Target, a DUF2241 domain-containing protein: MSTESKHPGELSLSKLLATLTTKLHPKIYVFAVIKDESKLPPFSEVDMLFREADSEGVTVIASRQYAEAQGIEYFFPCRKMTLDVTSSLEAVGFIAVVATRLAAGGMGVNPVSGFYHDHLYVPDGKEEDAVRIIAELAEEKKRETGIN

Starting minibinder, 63 residues: SREELLEQLRAAREYYDMMSDAYEEAKGSDDPKKRGNAFILYAGAKRLYEQTAAKVVRELAKL

The two are predicted to dock like this:
């Protein structure tokens, strides 16, 4: 039996967590700051960018391979996980619960909200642990709520 | 529900505290990669907390 939200922002946190699945992207990404905009990586090598305050430049999430080839200083080698949930774009608090659970499992993550999905950037080398921990969380919530 | 909103806020604060503690520890490292990596996690956690808190306040006002 399906239930529909009466209001777009009233989605149950437990239901979102119980139905959570993930897609792990194959590329390794890194964070970098590009101060000279003429040196921004080509679009195909950038996963995400943010314009920082005036003199701070542009934060990019870019291909590690590209950053190494270009001698770009980078931080936080990571893998991108897209969170595949059944509802609402306003999932920021849901992401907080997931991030806290991953931190309890020994990894910090960087969350980024896209228009269609939320994404987690997890440390390179811990992606399989991240998938397992998130699956455990979802299973735990299924048992608590009775959702299959 | 009110309980679920508060759970979200508590989780965001806990994560922020954990990443803040990790960043404070990393500041003592001689390795700039360690410091930079921890800072990125801290900055993300701070942003998540601020966004979650704003959402929770907004949603609680509707109850």
């Amino acid at each position: 039996m399906s239930t529909e939200s009466k209001h777009p922002g009233e989605l149950s946190l437990s239901k979102l967590l119980a139905t959570l699945t993930t897609k792990l992207h194959p590329k390794i990404y890194v964070f970098a700051v590009i101060k000279d905009e003429s040196k921004l990586p080509p679009f195909s090598e950038v996963d995400m960018l943010f314009r920082e305050a005036d003199s701070e430049g542009v934060t990019v999430i870019a291909s590690r391979q590209y950053a190494e080839a270009q001698g770009i200083e980078y931080f936080f080698p990571c893998r991108k996980m897209t969170l595949d949930v059944t509802s609402s774009l306003e999932a920021v608090g849901f992401i907080a619960v997931v991030a806290t659970r991953l931190a309890a499992g020994g990894m910090g993550v960087n969350p980024v909200s896209g228009f269609y999905h939320d994404h987690l950037y997890v440390p390179d080398g811990k992606e399989e642990d991240a998938v397992r921990i998130i699956a455990e969380l979802a299973e735990e919530k299924k048992r608590e709520t009775g959702i299959n | 529900s009110r309980e679920e909103l508060l759970e979200q806020l508590r989780a965001a604060r806990e994560y922020y505290d954990m990443m803040s503690d990790a960043y404070e520890e990393a500041k003592g490292s001689d390795d700039p990669k360690k410091r930079g990596n921890a800072f990125i996690l801290y900055a993300g956690a701070k942003r998540l907390y601020e966004q979650t808190a704003a959402k929770v306040v907004r949603e609680l006002a509707k109850l």

The binder lays two helices across the target. Helix 1 runs from target L13 along a helical face bearing A96, A99, T100 and A103. Helix 2 stretches from the target's aromatic cluster of F31, F75 and F76, over G108 to P111, to the loop at E90 to G93.

All structures and binding effects here come from computation, not experiment. Each variant is compared with the baseline, the best design so far. Substitutions are always in the binder, and the residues they contact belong to the target.

Q: Binder P32 grazes F75, K33 contacts Y74 and F75, and I40 sits against the aromatic cluster. Do P32K, K33R and I40V make the binder less effective?

A: No, it is predicted to be about equally effective, so the baseline stays. K32 gains a salt bridge to E73 and packs against F75, while R33 and V40 lose F75. Gains and losses may cancel.

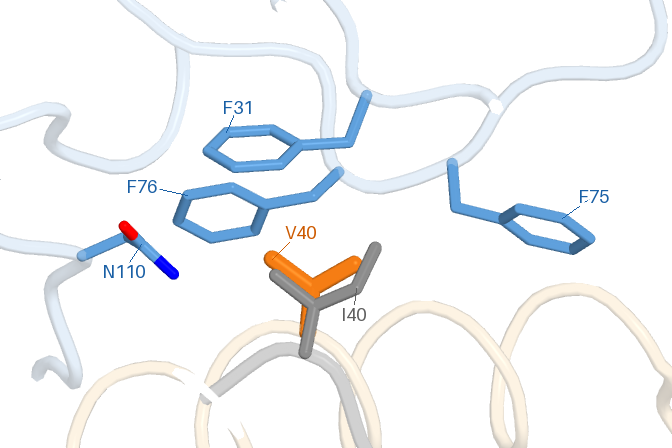
I40V near target F31, F75, F76 and N110, with the old side chain gray, the new one orange and target residues blue. These views use one predicted model apiece and draw its polar contacts as dashes; the description keeps to bonds found in a majority of the models.

Q: Binder E4 contacts S12 to S14, Y15 meets A99, T100, A103 and V109, I40 touches the aromatic cluster, and K55 reaches E90 and V92. Are E4D, Y15L, I40V and K55W together enhancing, neutral or detrimental?

A: Enhancing, by prediction, and all four carry forward. D4 holds L13, L15 covers A99 and T100, V40 trades packing on F75 for N110, and W55 spans E90 to V92. Binder Q8 gains hydrogen bonds to the G93 and F94 backbones. Better engagement of that loop may help, though no substitution is isolated.

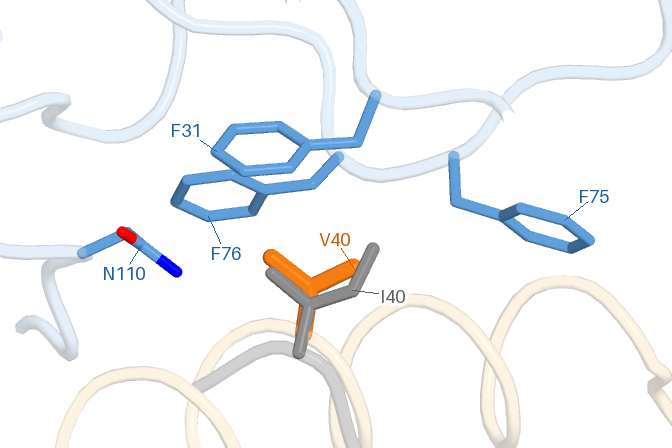
I40V beside target F31, F75, F76 and N110.

Q: Binder E7 and Q8 touch L13, Q8 also bonds to G93 and F94, and L41 covers F76, G108 and V109. Would E7R, Q8I and L41K leave binding unaffected?

A: No, predicted binding drops. R7 keeps L13, but I8 cannot make glutamine's hydrogen bonds, and K41 loses V109 while bringing charge to a largely nonpolar patch. Either could be costly.

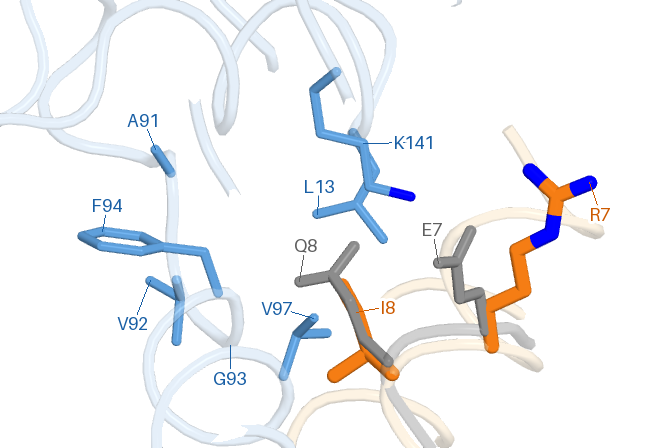
Q8I and E7R near target L13, G93 and F94.

Q: Binder S1 grazes K6 and E10, L41 covers F76, G108 and V109, and T52 brushes G93. With only S1G, L41A and T52V changed, would binding stay the same?

A: No, it is predicted to increase, making this the baseline. G1 has no lasting contact and A41 keeps only G108, while V52 packs against V92 and G93. Valine probably suits that nonpolar spot, and alanine may let the helix settle closer.

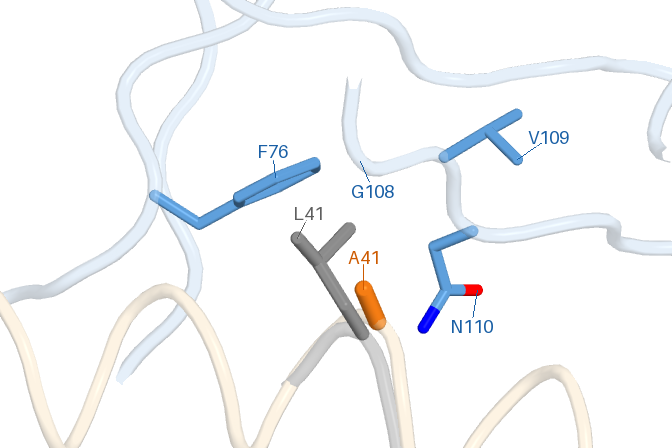
L41A beside target F76, G108 and V109.

Q: Binder K27, A54 and V57 have no stable target contacts. Does the K27L, A54P and V57A variant bind more tightly?

A: Yes, modelled binding is tighter, and all three join the baseline. The new residues make no stable contacts either, so the interface does not explain the gain.

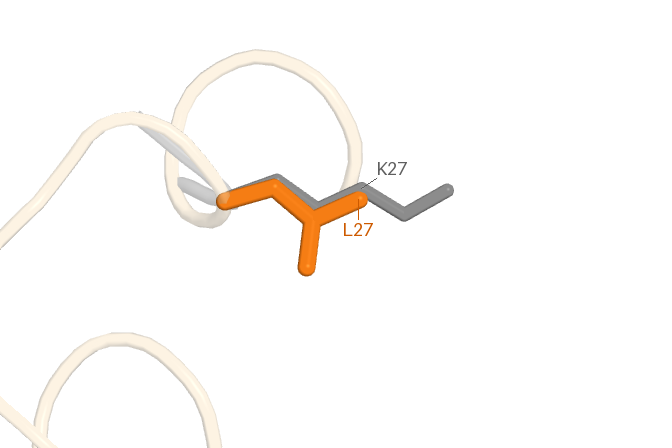
K27L, with no target residue close enough to draw.

Q: Binder G1 has no steady partner, E7 rests on L13, and A45 grazes P111. How does predicted affinity change with G1A, E7P and A45E?

A: It falls sharply, and no reliable bound arrangement emerges. Proline may disrupt helix 1, and glutamate may not fit where alanine sits.

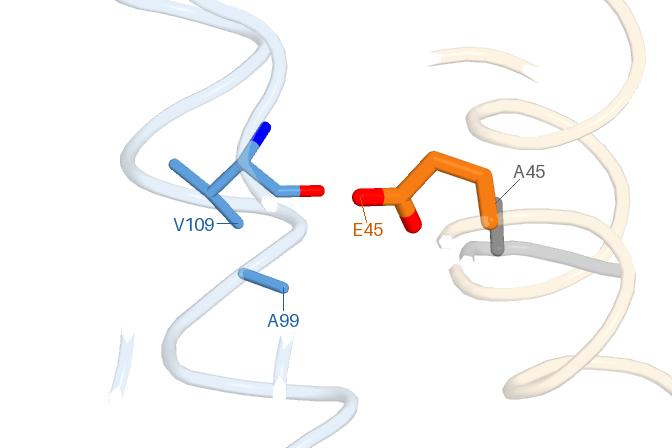
A45E near target A99 and V109.

Q: Binder L15 touches A99 and T100, A41 meets G108, and L48 nestles against I95, A96 and P111. Do L15M, A41N and L48F make the binder less effective?

A: Yes, far less in the prediction. M15 trades T100 for P111, N41 adds F76, and F48 keeps leucine's partners. Binder N37 and V40 lose some packing, suggesting that extra bulk displaces helix 2.

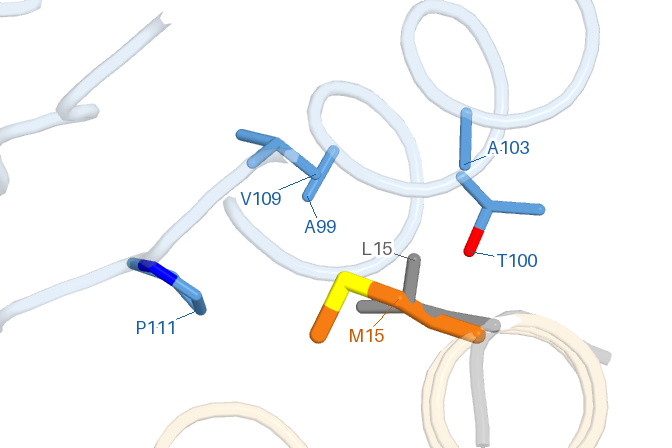
L15M among target A99, T100 and P111.

Q: Binder D4 holds L13, A12 grazes A96 and T100, L15 covers A99 and T100, and R47 lacks a steady partner. Are D4E, A12S, L15T and R47D enhancing, neutral or detrimental?

A: Strongly detrimental, as computed, with no dependable placement of the binder. Making positions 12 and 15 polar may weaken helix 1's nonpolar face.

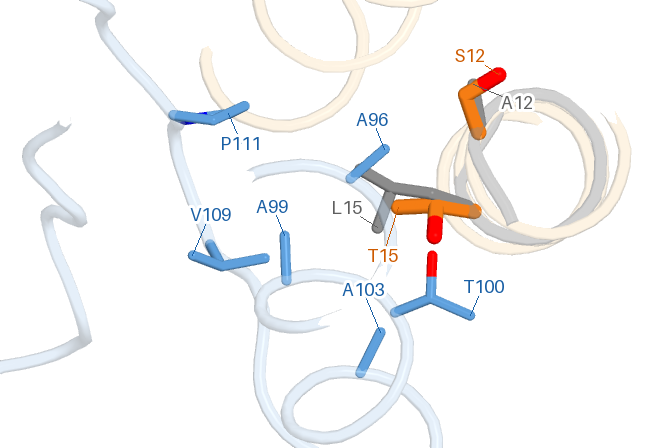
L15T and A12S near target A96, A99 and T100, with the variant laid onto the earlier design's pose.

Q: Binder E7 touches L13, E14 touches T100, and L15 meets A99 and T100. Would E7W, E14K and L15I leave binding unaffected?

A: No, predicted binding drops. W7 adds L17, V97 and K141, K14 keeps T100, and I15 adds A103, though binder W55 loses E90. These mostly richer contacts do not readily explain the decline.

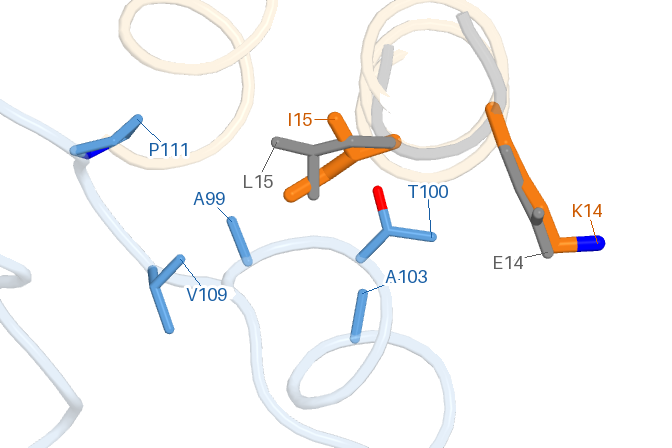
L15I and E14K beside target A99, T100 and A103.

Q: Binder L15 covers A99 and T100, G44 skims N110 and P111, and L48 meets I95, A96 and P111. With L15H, G44N and L48F, would binding stay the same?

A: No, it is expected to decrease greatly. H15 bonds to the V109 backbone, N44 bonds to N110, and F48 keeps the same partners. However, binder V40 loses N110 and A41 loses G108, so a side chain at 44 may crowd its neighbors away.

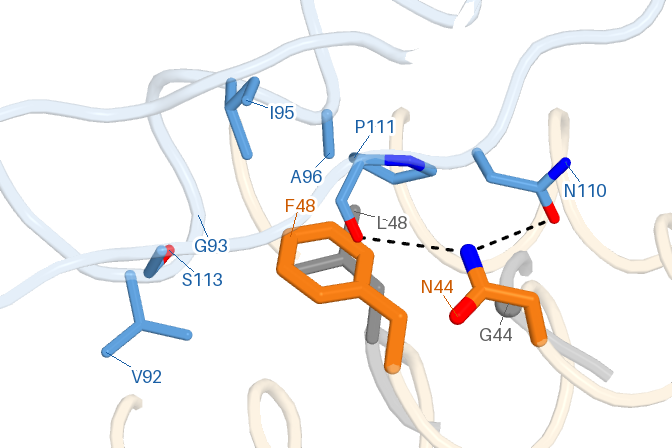
L48F and G44N near target I95, A96, N110 and P111.

Q: Binder Q8 contacts L13, G93 and F94, G36 grazes F75, and A41 meets G108. Does the Q8N, G36E and A41S variant bind more tightly?

A: No, modelled binding is much weaker. The shorter N8 retains only packing against G93, and E36 reaches F75 but approaches the negative E73. Lost hydrogen bonds and repulsion probably outweigh S41's new bond to the V109 backbone.

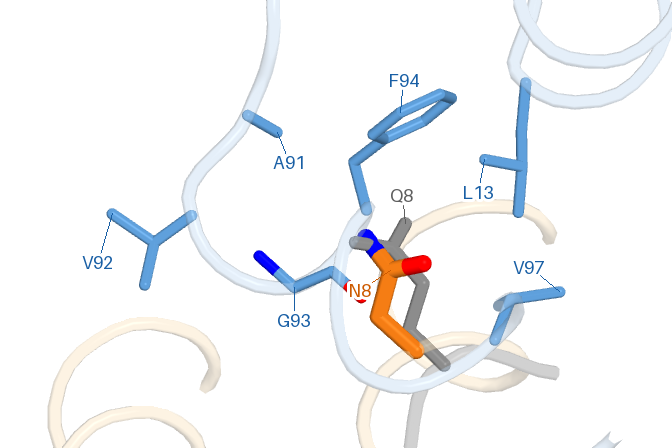
Q8N beside target L13, G93 and F94.

Q: Binder A11 contacts A96, V97 and T100, P32 grazes F75, V40 meets F31, F76 and N110, and Q51 touches V92. How does predicted affinity respond to A11E, P32G, V40P and Q51T?

A: It falls steeply. E11 puts charge against alanine's partners, P40 loses packing against N110, and G32 and T51 make only glancing contact. Burying an acid and straining helix 2 are plausible causes.

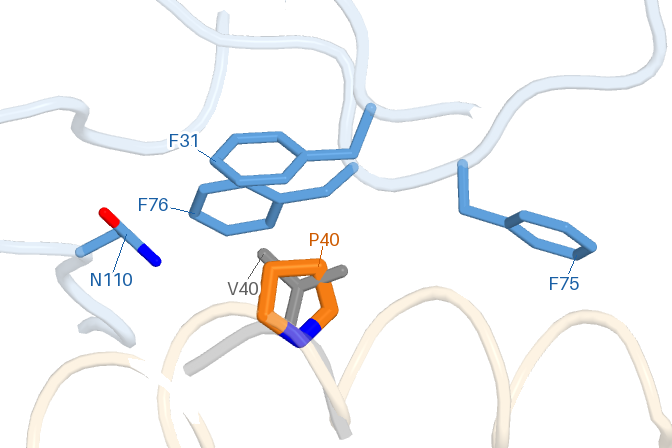
V40P among target F31, F76 and N110.

Q: Binder E7 touches L13, L15 covers A99 and T100, P32 brushes F75, and L48 meets I95, A96 and P111. Do E7L, L15T, P32A and L48K make the binder less effective?

A: Yes, far less by prediction. T15 hydrogen-bonds to T100 and K48 to S113, but their packing against A96, A99 and P111 disappears. Polar bonds seem a poor exchange for the two leucines' hydrophobic contacts.

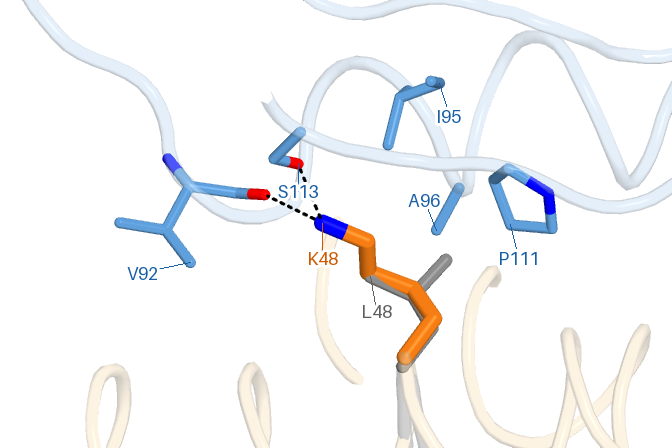
L48K near target I95, A96, P111 and S113.

Q: Binder E7 touches L13, A12 grazes A96 and T100, E14 meets T100, and L15 covers A99 and T100. Are E7D, A12S, E14P and L15F enhancing, neutral or detrimental?

A: Highly detrimental in the model. F15 adds A103, V109 and P111, but D7 and P14 scarcely reach the target, and binder Q8 loses its F94 bond. A mid-helix proline may distort this face.

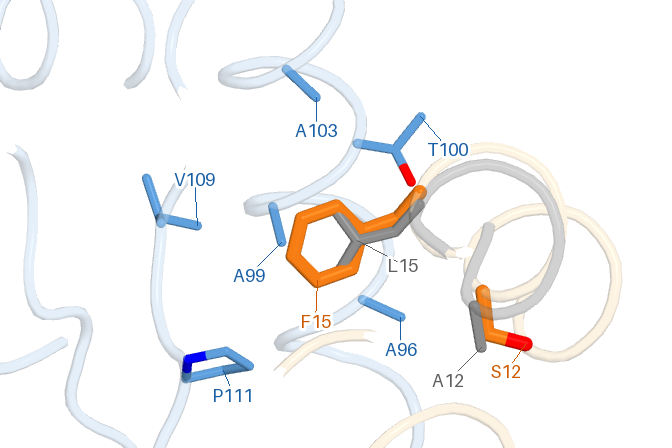
L15F and A12S near target A96, A99, A103 and V109.

Q: Binder D4 bonds to the L13 backbone, E14 touches T100, M19 meets G108, and P32 grazes F75. Would D4A, E14R, M19F and P32L leave binding unaffected?

A: No, computed binding drops. F19 adds A103 and V109, but A4 loses the hydrogen bond and binder A41 loses G108. The missing bond or crowding by the ring could be responsible.

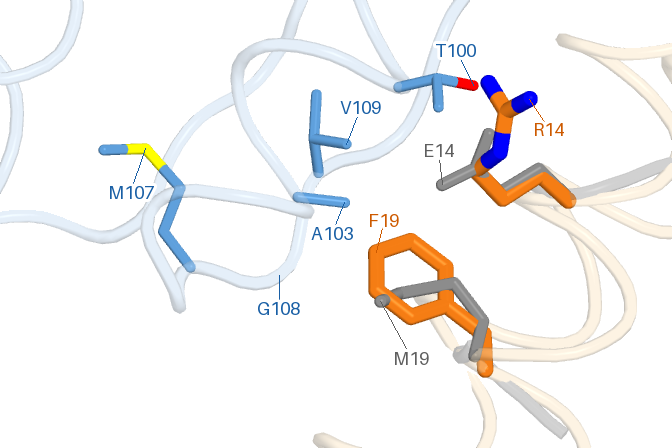
M19F and E14R beside target T100, A103, G108 and V109.

Q: Binder E14 touches T100, V40 meets F31, F76 and N110, and W55 spans E90 to V92. With E14Q, V40L and W55F, would binding stay the same?

A: No, a large decrease is predicted. Q14 only brushes T100, L40 shifts its packing from F76 and N110 to F75, and F55 keeps just V92. Thinner coverage at several sites probably adds up.

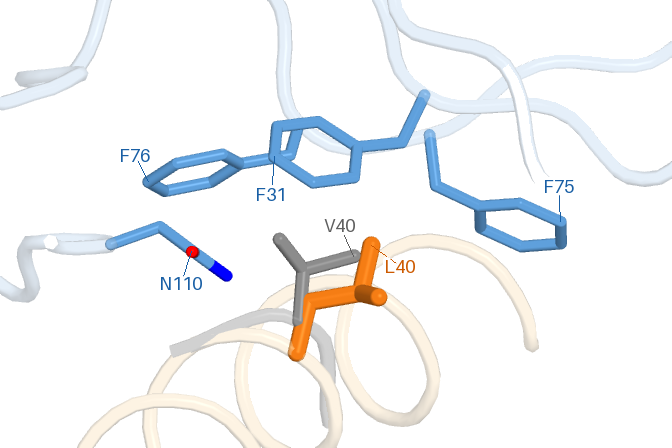
V40L among target F31, F75, F76 and N110.

Q: Binder M18 touches A103, G36 grazes F75, N37 bonds to the F76 backbone, and G44 skims N110 and P111. Does the M18S, G36M, N37F and G44Q variant bind more tightly?

A: No, predicted binding is far weaker, and the binder's position is uncertain. Phenylalanine cannot supply asparagine's hydrogen bond, and enlarging both glycines may block close approach.

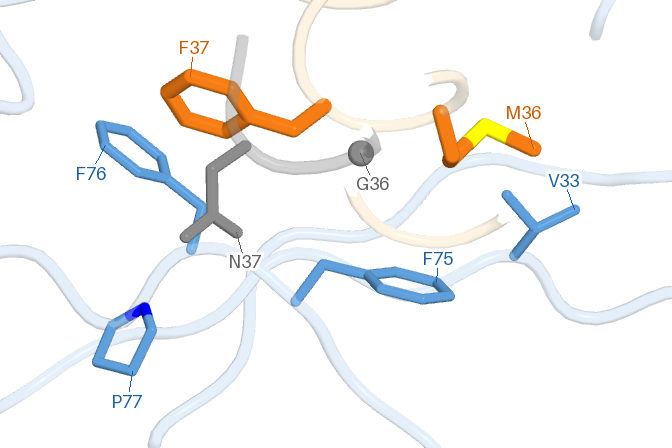
N37F and G36M near target F75, F76 and P77.

Q: Binder G36 grazes F75, N37 holds F76, and A41 meets G108. What happens to predicted affinity with G36Q, N37D and A41V?

A: It falls. Q36 rests on F75, D37 keeps the backbone bond, and V41 adds F76 and V109. Yet binder M19, K33 and W55 each lose packing, perhaps because the larger side chains shift the fit.

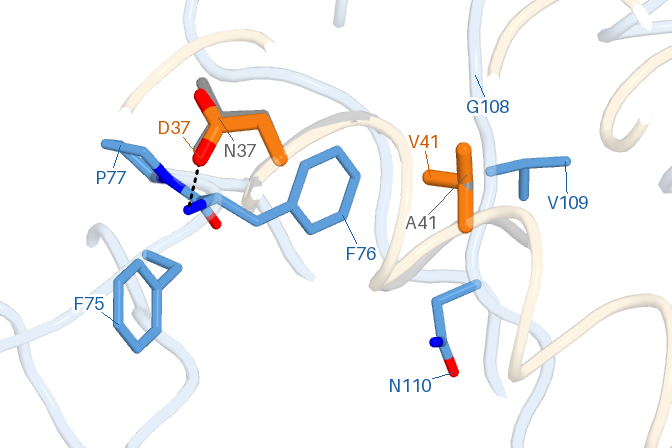
A41V and N37D beside target F76, G108 and V109.

Q: Binder E14 touches T100, L15 covers A99 and T100, and N37 bonds to F76. Do E14T, L15E and N37H make the binder less effective?

A: Yes, much less, as modelled. T14 keeps T100, but E15 retains only A99, H37 loses the hydrogen bond, and binder K33 releases Y74 and F75. Charge on a nonpolar patch and lost backbone bonds are likely causes.

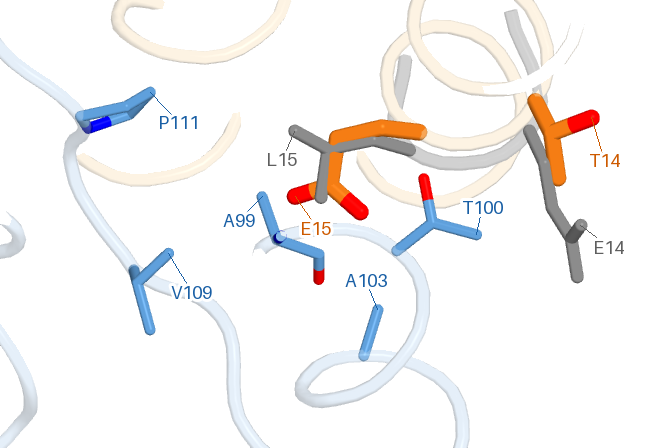
L15E and E14T near target A99 and T100.

The best design carries S1G, E4D, Y15L, K27L, I40V, L41A, T52V, A54P, K55W and V57A. It is predicted to bind far better than the start, with a confidently modelled interface.

Final sequence: GREDLLEQLRAARELYDMMSDAYEEALGSDDPKKRGNAFVAYAGAKRLYEQVAPWVARELAKL

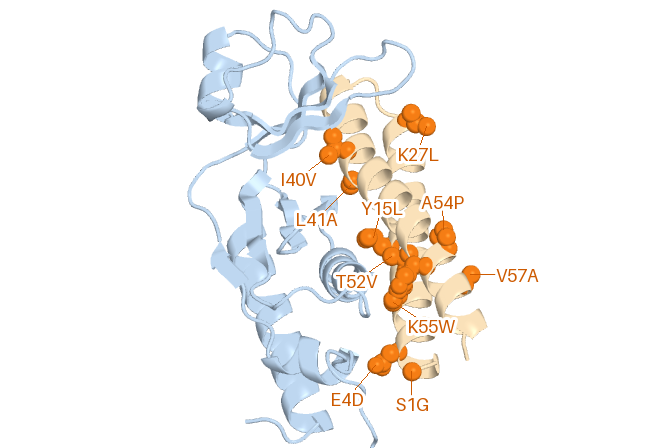
The final complex, with the target pale blue, the binder pale orange and side chains that differ from the start as orange spheres.

Because substitutions come in groups, preferences at single positions remain inferences. The predictions favor a closely fitted nonpolar center: binder A11 against target A96 and V97, L15 against A99 and T100, V40 against F31 and F76, and L48 against I95, A96 and P111. Binder V52 and W55 cover the target's E90 to G93 loop. Around these, the predictions favor polar side chains that reach target backbone, as binder D4, Q8, K33 and N37 do.

They also favor keeping binder G36, A41 and G44 small. The things to avoid are polar or charged residues at 11, 15 and 48, aromatic bulk at 15 and 48, and proline at contacting helix positions 7, 14 and 40. A new contact tends not to improve predicted binding when it comes at the expense of its neighbors' fit.